# Antibody Fv design against the Rhodothermus marinus DNA polymerase beta domain protein region

Target sequence: MGTDELTPEQLRAHLQQIGPRFPALQAVYLFGSVAEGRARPDSDVDLALVGPAEALRARYLALLQALVEAGLERADPVLLEEADMVLTLEALRPNCLLYARPDFDVGSYFSRTIRRCWDELKYLKPFRRTLQQYFLKPGSDGTP

Starting Fv, numbered sequentially along each chain: VH: QITLKESGPTLVKPTQTLTLTCTVSGFSLSDYDVHWIRQPPGKALEWLGVISLSGSKYYNAAFMSRLTITKDNSKNQVVLTMNNMDPVDTATYYCAREYFGIIALAYWGQGTLVTVSS VL: DIQMTQSPSSLSASVGDRVTITCKASQDIDDYVAWYQQKPGKAPKLLIYDASNLFTGVPDRFSGSGYGTDFTFTISSLQPEDIATYFCQQDDDPRWTFGQGTKLEIK

A model of the two together, with the target as the first chain:
Amino acid sequence: MGTDELTPEQLRAHLQQIGPRFPALQAVYLFGSVAEGRARPDSDVDLALVGPAEALRARYLALLQALVEAGLERADPVLLEEADMVLTLEALRPNCLLYARPDFDVGSYFSRTIRRCWDELKYLKPFRRTLQQYFLKPGSDGTP
Amino acid sequence: QITLKESGPTLVKPTQTLTLTCTVSGFSLSDYDVHWIRQPPGKALEWLGVISLSGSKYYNAAFMSRLTITKDNSKNQVVLTMNNMDPVDTATYYCAREYFGIIALAYWGQGTLVTVSS
Amino acid sequence: DIQMTQSPSSLSASVGDRVTITCKASQDIDDYVAWYQQKPGKAPKLLIYDASNLFTGVPDRFSGSGYGTDFTFTISSLQPEDIATYFCQQDDDPRWTFGQGTKLEIK
Repeated sequence: MGTDELTPEQLRAHLQQIGPRFPALQAVYLFGSVAEGRARPDSDVDLALVGPAEALRARYLALLQALVEAGLERADPVLLEEADMVLTLEALRPNCLLYARPDFDVGSYFSRTIRRCWDELKYLKPFRRTLQQYFLKPGSDGTP
Repeated sequence: QITLKESGPTLVKPTQTLTLTCTVSGFSLSDYDVHWIRQPPGKALEWLGVISLSGSKYYNAAFMSRLTITKDNSKNQVVLTMNNMDPVDTATYYCAREYFGIIALAYWGQGTLVTVSS
Repeated sequence: DIQMTQSPSSLSASVGDRVTITCKASQDIDDYVAWYQQKPGKAPKLLIYDASNLFTGVPDRFSGSGYGTDFTFTISSLQPEDIATYFCQQDDDPRWTFGQGTKLEIK
């Protein structure tokens, strides 16, 4: 099966089974061409990992192995705690959550993280419009 | 309820240092930028600077040699320090917060008038 | 710095009139303009952001338009409570600048 045939729903099913094996993994987001519906057969499966980077890095090879065993050989996980804000916005922009640890407040994480992206990127015109599209609502007090 | 309130001296002598405190309520300083703006009597508003949610500071170049903005997230306070005050610095000083996703100032303090004279 | 020049500096109009205020930027700032209302002794209130978007809770008689260097603020039907000074602000450059203001009075 080429990467162009993977759906977010299938990936969600895999990550729901894999995620509990990794206690440091707080959440996983899908981004890139698969999340945007433009993947090619040889595209990577871009995965954004939320959690303490040191703890995730200690288990990184085990995570890769679990992904390969599930048939996701082209998985390309990145650690969001170590990512710059451009990569972080790129990873969160599709808003495509695959997994959240039951005790992790993923809603608050997303809101705070997008706010930090806004803080660092808002005067870079391509990112200002992108960020505004997610968060402007009638009647809102400016919280996501 | 989101509020900002400026406090500090209302009269300062030339050459002295002005220190103003913005006390915030209804939001966390770890989540929002806070700006300082002033308005000389009968004149346009002047943006002084900002301290971001992450603690980064950006100053208006016209004031940066004598302006410092700091904050204490645990006390809900943002502090403006302006050295070497002059009578032309007489103004109402405001702190203000952005509405998230809009680079415009939706929440303002009531302002405090600072007079600089002998 | 980007200069914002407003006109007129003062304006007198009757209740129900259409009021127009303009703001000209010294360089192209796309649509990155905000408009504020300020009553005497009070802090400014945000009315319009990004040139044409009405801020939440602001009556729809207020509107804005423009792109590039020329921006317009309009009150479609002036009300007595609209007595205030109005001013524009550019937020294209982080070193924000404000127009000098237009004082609006009711005849």

All structures and binding effects here, however plausible, were computed rather than measured.

## Heavy-chain CDR-H3

Relative to the starting design, heavy-chain p.Tyr99Phe / light-chain p.Tyr49Phe was predicted to bind about the same. Heavy-chain residue 99 traded hydrogen bonds to the target's Asp141 and Gly142 backbone for contact with Thr143, suggesting those bonds added little. Neither residue at light-chain 49 steadily touched the target. The start remained the running best.

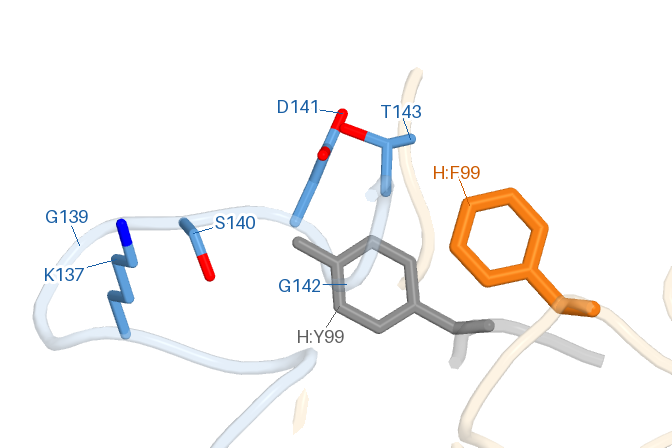
Heavy-chain p.Tyr99Phe near target Ser140 to Thr143, with the old side chain gray, the new one orange and target residues blue. Throughout, dashed lines are the polar contacts of just the one model drawn; some don't hold up in repeat predictions, and the text doesn't count them.

Variant heavy-chain p.Phe100Asp was modelled as equivalent to the running best and was not kept. Phenylalanine had rested against target Ile114, Arg115, Trp118 and Gly142, whereas aspartate formed a salt bridge with Arg115 and touched Phe135. Charge pairing may have offset the lost packing.

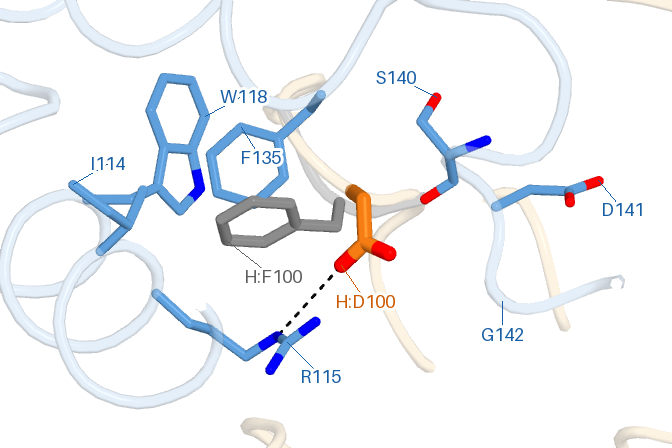
Heavy-chain p.Phe100Asp with target Ile114, Arg115, Trp118 and Phe135.

What heavy-chain p.Gly101Leu did to predicted binding was improve it greatly. Glycine had offered only a backbone hydrogen bond to target Gln132. Leucine kept that bond and nestled against target Ile114, Trp118, Phe135 and Leu136, probably gaining by burying this hydrophobic patch. Nearby, target Arg115 exchanged a hydrogen bond from heavy-chain Tyr32 for a salt bridge with heavy-chain Asp31. This became the running best.

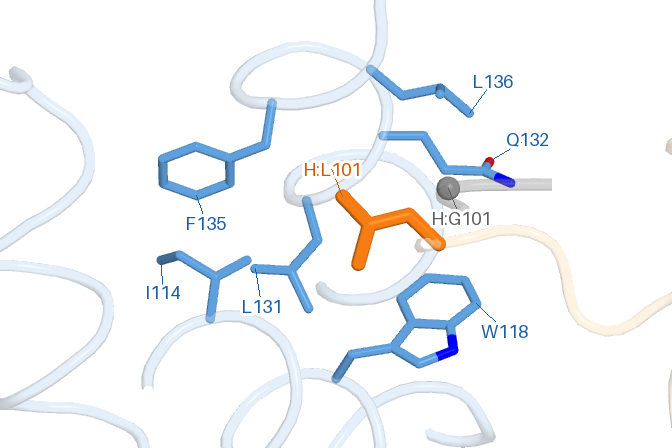
Heavy-chain p.Gly101Leu with target Ile114, Trp118, Phe135 and Leu136.

## CDR-H3 and the surrounding loops

The computed effect of heavy-chain p.Asp33Tyr / heavy-chain p.Leu101Trp / light-chain p.Trp96Val on binding was detrimental. Tryptophan retained the hydrophobic contacts and added target Leu131. Tyrosine hydrogen-bonded to target Asp119 but gave up the Lys122 salt bridge, and valine lost the hydrogen bond to target Tyr123. Either loss, or tryptophan's bulk, could have been responsible. The step was discarded.

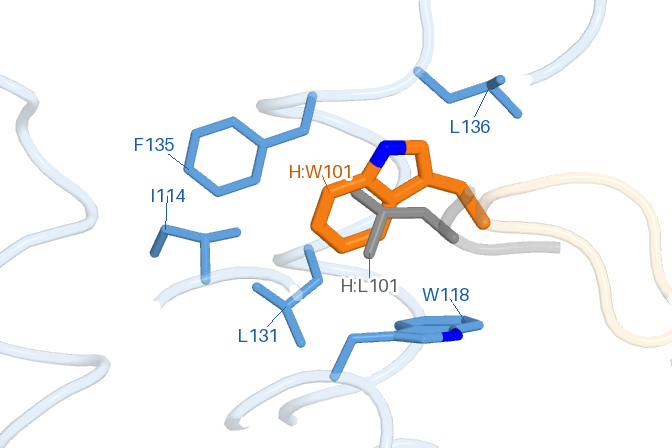
Heavy-chain p.Leu101Trp with target Trp118, Leu131 and Phe135.

Relative to the running best, light-chain p.Tyr32Leu was expected to bind about the same and was not adopted. Both side chains lay against target Lys125 and Arg128, so the aromatic ring appeared dispensable.

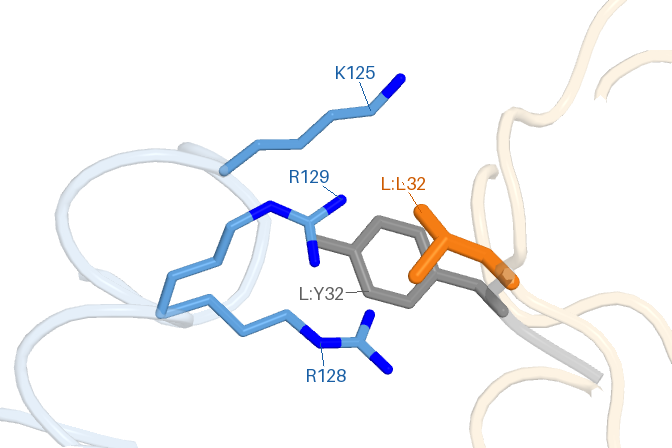
Light-chain p.Tyr32Leu with target Lys125, Arg128 and Arg129.

Variant heavy-chain p.Leu101Gly / light-chain p.Asp31Gly / light-chain p.Trp96Phe behaved in the predictions as a compromised binder and was dropped. It lost, respectively, the hydrophobic packing, a salt bridge to target Arg129 and the hydrogen bond to target Tyr123. Undoing the leucine probably contributed, given its earlier effect alone.

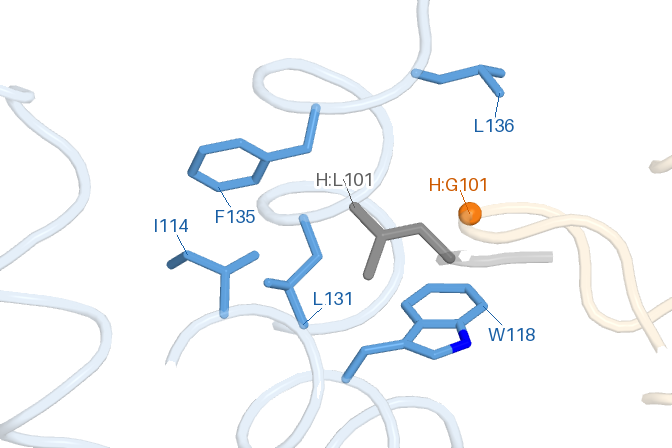
Heavy-chain p.Leu101Gly with target Ile114, Trp118 and Phe135.

Heavy-chain p.Ile102Trp / light-chain p.Asp92Trp / light-chain p.Trp96Pro sharply reduced predicted binding and was rejected. The original residues had engaged target Leu136, Lys125 and Tyr123, respectively. The variant could not be placed reliably on the target, leaving no new contacts to interpret.

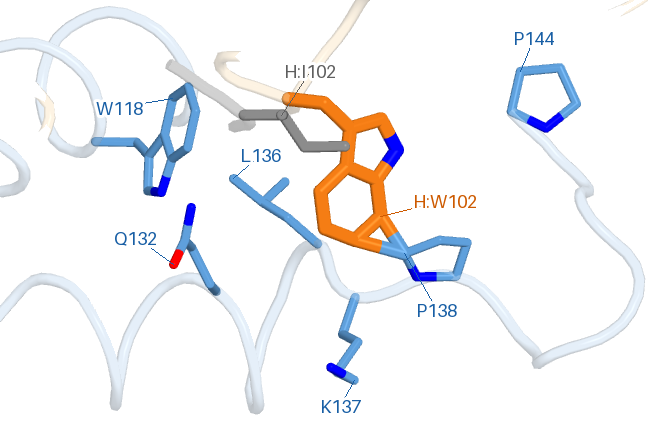
Heavy-chain p.Ile102Trp with target Gln132, Leu136 and Pro138.

## CDR-H2 and the light-chain edge

The modelled effect of heavy-chain p.Ser56Arg / light-chain p.Tyr32Leu / light-chain p.Trp96Arg on binding was favorable. Where serine had made no lasting contact, heavy-chain Arg56 formed salt bridges with target Asp119 and Glu120. Light-chain Arg96 kept a hydrogen bond to target Tyr123 and added packing there, despite the target's positive Lys122 nearby, while light-chain Leu32 preserved tyrosine's contacts. Since that leucine had been neutral alone, one or both arginines likely supplied the gain. All three were carried forward.

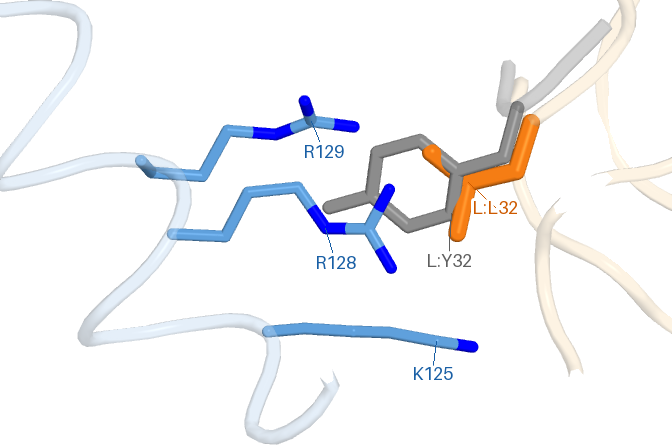
Light-chain p.Tyr32Leu beside target Lys125, Arg128 and Arg129.

Relative to the running best, heavy-chain p.Ser30Thr / p.Ser54Met was predicted to bind better. Methionine replaced a hydrogen bond to target Asp119 with packing along Arg116 and Asp119, a reminder that charged residues also offer nonpolar surface. Heavy-chain residue 30 had no steady contact in either form, making methionine the likelier, though unproven, contributor. Both were kept.

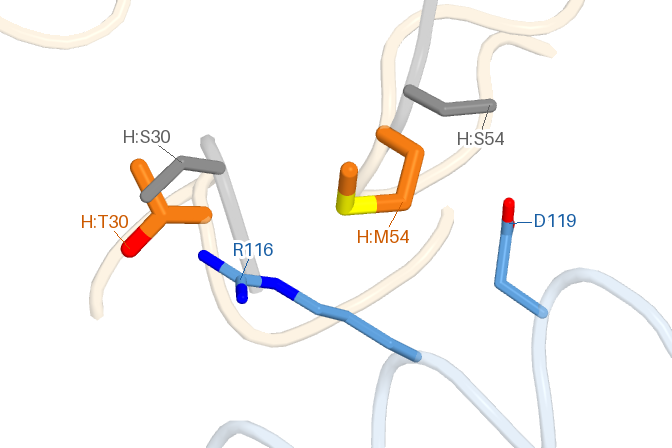
Heavy-chain p.Ser30Thr / p.Ser54Met with target Arg116 and Asp119.

Variant heavy-chain p.Ser52Thr / heavy-chain p.Tyr99Ser / light-chain p.Arg96Tyr was modelled as a severely compromised binder and was set aside. Threonine lost the hydrogen bond to target Asp119, and heavy-chain Met54 also lost its packing there. The new serine retained only a bond to the target's Asp141 backbone, while the new tyrosine preserved contacts with target Tyr123. Disruption around target Asp119 was one plausible cause, but no replacement was isolated.

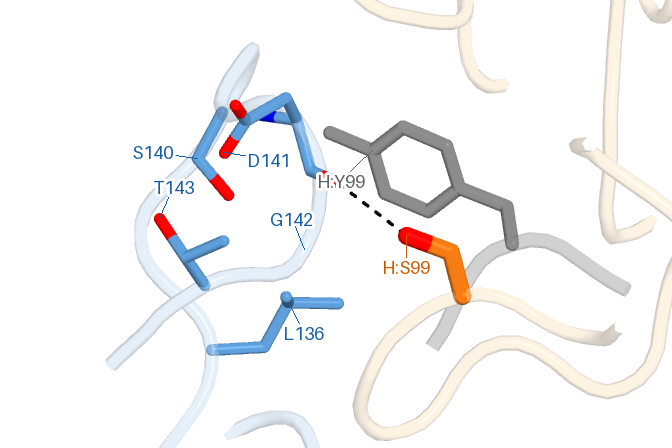
Heavy-chain p.Tyr99Ser with target Ser140, Asp141 and Gly142.

## CDR-H3 between the target's helices and tail

What heavy-chain p.Ile103Phe did to computed binding was essentially nothing, and isoleucine stayed. The ring met the same target residues, Trp118, Lys122, Tyr123 and Arg128, so extra bulk brought no new partners. Neighboring salt bridges to target Lys122 and Arg129 disappeared without an evident net cost.

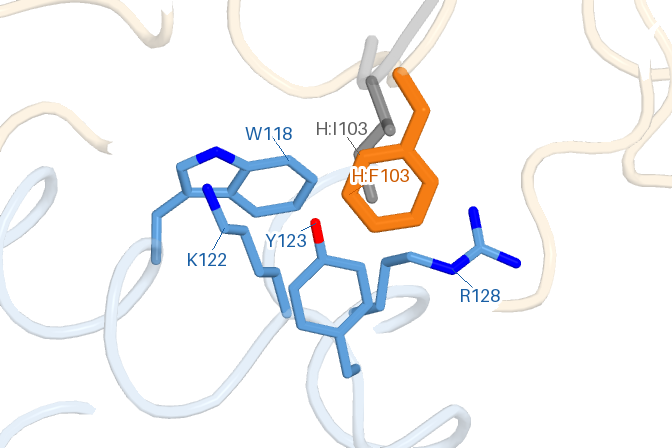
Heavy-chain p.Ile103Phe with target Trp118, Lys122, Tyr123 and Arg128.

The predicted effect of heavy-chain p.Tyr99Glu on binding was favorable, making it the running best. Tyrosine had packed and hydrogen-bonded along target Ser140 to Gly142, whereas glutamate only grazed Asp141, so its own contacts did not explain the gain. Heavy-chain Ile102 and light-chain Phe55 now reached target Asp141, hinting that the tail had settled differently.

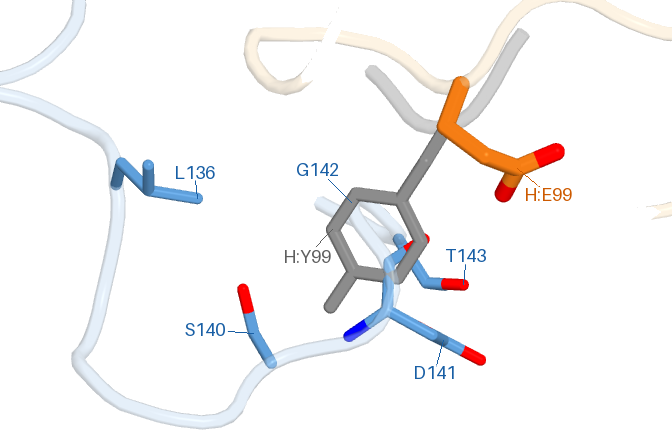
Heavy-chain p.Tyr99Glu with target Ser140, Asp141 and Gly142.

Relative to the running best, heavy-chain p.Arg56Lys / p.Ile102Gln was expected to bind about equally and was not retained. Lysine kept the salt bridge to target Asp119 but not Glu120. Glutamine still touched target Leu136 and added hydrogen bonds to the Ser140 and Gly142 backbone, while heavy-chain Ile103 lost much of its packing. Gains and losses may have cancelled.

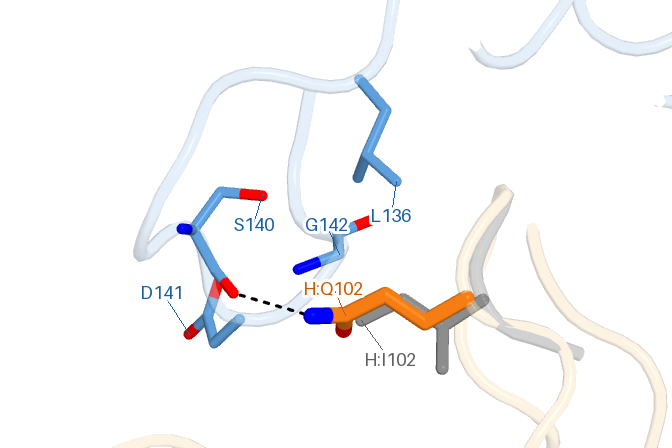
Heavy-chain p.Ile102Gln with target Leu136, Ser140 and Gly142.

## The hydrophobic patch and its charged rim

Variant heavy-chain p.Phe100Asp / heavy-chain p.Leu101Met / light-chain p.Arg96Trp was computed to be a much weaker binder and was discarded. Methionine still covered the patch, but aspartate lost phenylalanine's packing on target Arg115 and Trp118, this time without a compensating salt bridge. Tryptophan kept only the hydrogen bond to target Tyr123, and heavy-chain Ser52 and Met54 lost contacts with target Asp119. These losses may have accumulated.

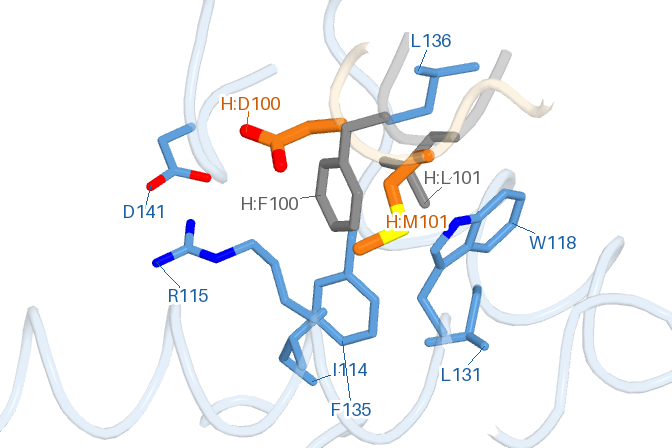
Heavy-chain p.Phe100Asp / p.Leu101Met with target Arg115, Trp118 and Phe135.

Heavy-chain p.Glu99Thr / heavy-chain p.Leu101Gly / light-chain p.Leu32Tyr greatly reduced modelled binding and was rejected. Threonine touched target Gly142, tyrosine met target Arg128 but not Lys125, and light-chain Asp50 lost its salt bridge to that arginine. Glycine again removed leucine's hydrophobic contacts, probably a major cost.

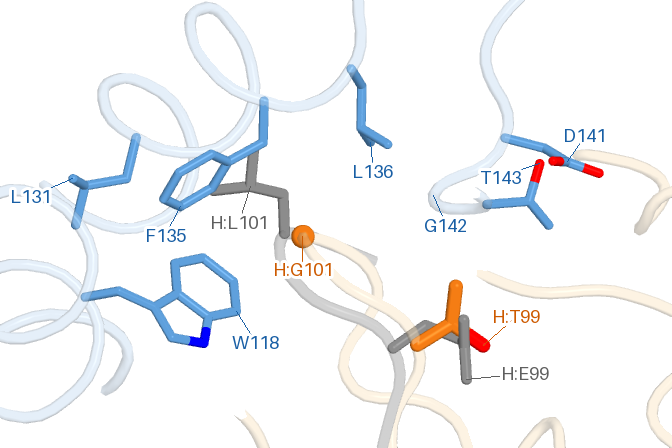
Heavy-chain p.Glu99Thr / p.Leu101Gly with target Trp118, Phe135 and Gly142.

The expected effect of heavy-chain p.Leu101Tyr / light-chain p.Leu32Glu on binding was strongly detrimental, and neither was kept. Tyrosine left target Trp118, Leu131 and Phe135 and lay against Leu136 and Pro138, perhaps because its polar-tipped ring suited the patch poorly. Glutamate paired with target Arg128 and Arg129, but the bridge from light-chain Asp50 to target Arg128 was lost.

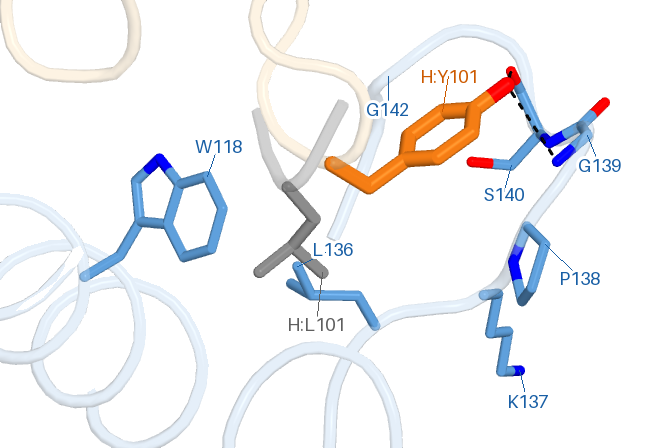
Heavy-chain p.Leu101Tyr with target Trp118, Leu136 and Pro138.

Relative to the running best, heavy-chain p.Leu53Tyr / light-chain p.Asp92Glu was predicted to bind about the same and was not adopted. Tyrosine added contact with target Trp118 and hydrogen bonds to the Arg115 and Asp119 backbone, while glutamate preserved the salt bridge to target Lys125. Heavy-chain Ile103 and light-chain Asp50 lost contacts with target Arg128, possibly offsetting the additions.

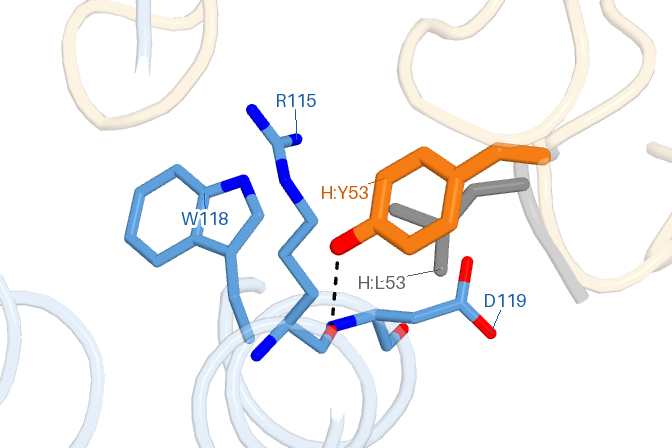
Heavy-chain p.Leu53Tyr with target Arg115, Trp118 and Asp119.

## The whole interface

The best design carried heavy-chain p.Ser30Thr / p.Ser54Met / p.Ser56Arg / p.Tyr99Glu / p.Gly101Leu and light-chain p.Tyr32Leu / p.Trp96Arg. It was predicted to bind far better than the start, with a confidently modelled interface.

Final Fv: VH: QITLKESGPTLVKPTQTLTLTCTVSGFSLTDYDVHWIRQPPGKALEWLGVISLMGRKYYNAAFMSRLTITKDNSKNQVVLTMNNMDPVDTATYYCAREEFLIIALAYWGQGTLVTVSS VL: DIQMTQSPSSLSASVGDRVTITCKASQDIDDLVAWYQQKPGKAPKLLIYDASNLFTGVPDRFSGSGYGTDFTFTISSLQPEDIATYFCQQDDDPRRTFGQGTKLEIK

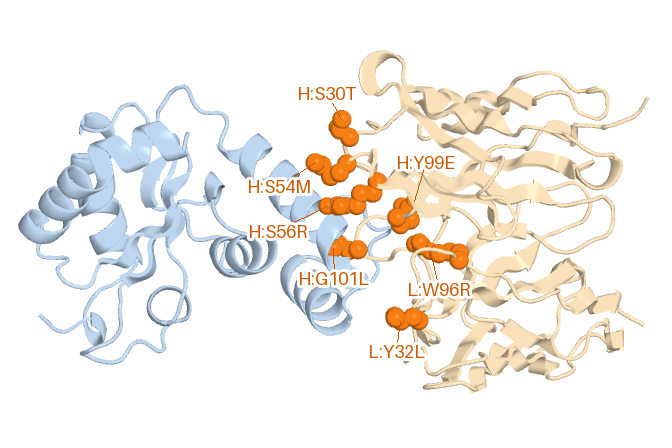
The final complex, with the target pale blue, the binder pale orange and side chains differing from the start as orange spheres.

Above all, the predictions favored leucine at heavy-chain 101, covering target Trp118, Leu131, Phe135 and Leu136, flanked by hydrophobic heavy-chain Phe100, Ile102 and Ile103. Glutamate was preferred to tyrosine at heavy-chain 99, for unclear reasons. Around target Asp119 and Glu120, the favored heavy chain offered a small hydrogen-bonding side chain at 52, a flexible nonpolar one at 54 and a positive one at 56.

The target's basic residues were matched by acids: heavy-chain Asp31 at Arg115, heavy-chain Asp33 and Glu98 at Lys122, and light-chain Asp30, Asp50, Asp91 and Asp92 around Lys125, Arg128 and Arg129. Light-chain Arg96 supplied both packing and a hydrogen bond to target Tyr123.

The predictions argued against glycine at heavy-chain 101. Less certainly, because the evidence came from combined replacements, they disfavored large aromatics there and losing the hydrogen bonds from heavy-chain 52 or light-chain 96. Extra bulk or extra hydrogen bonds alone did not reliably improve predicted binding.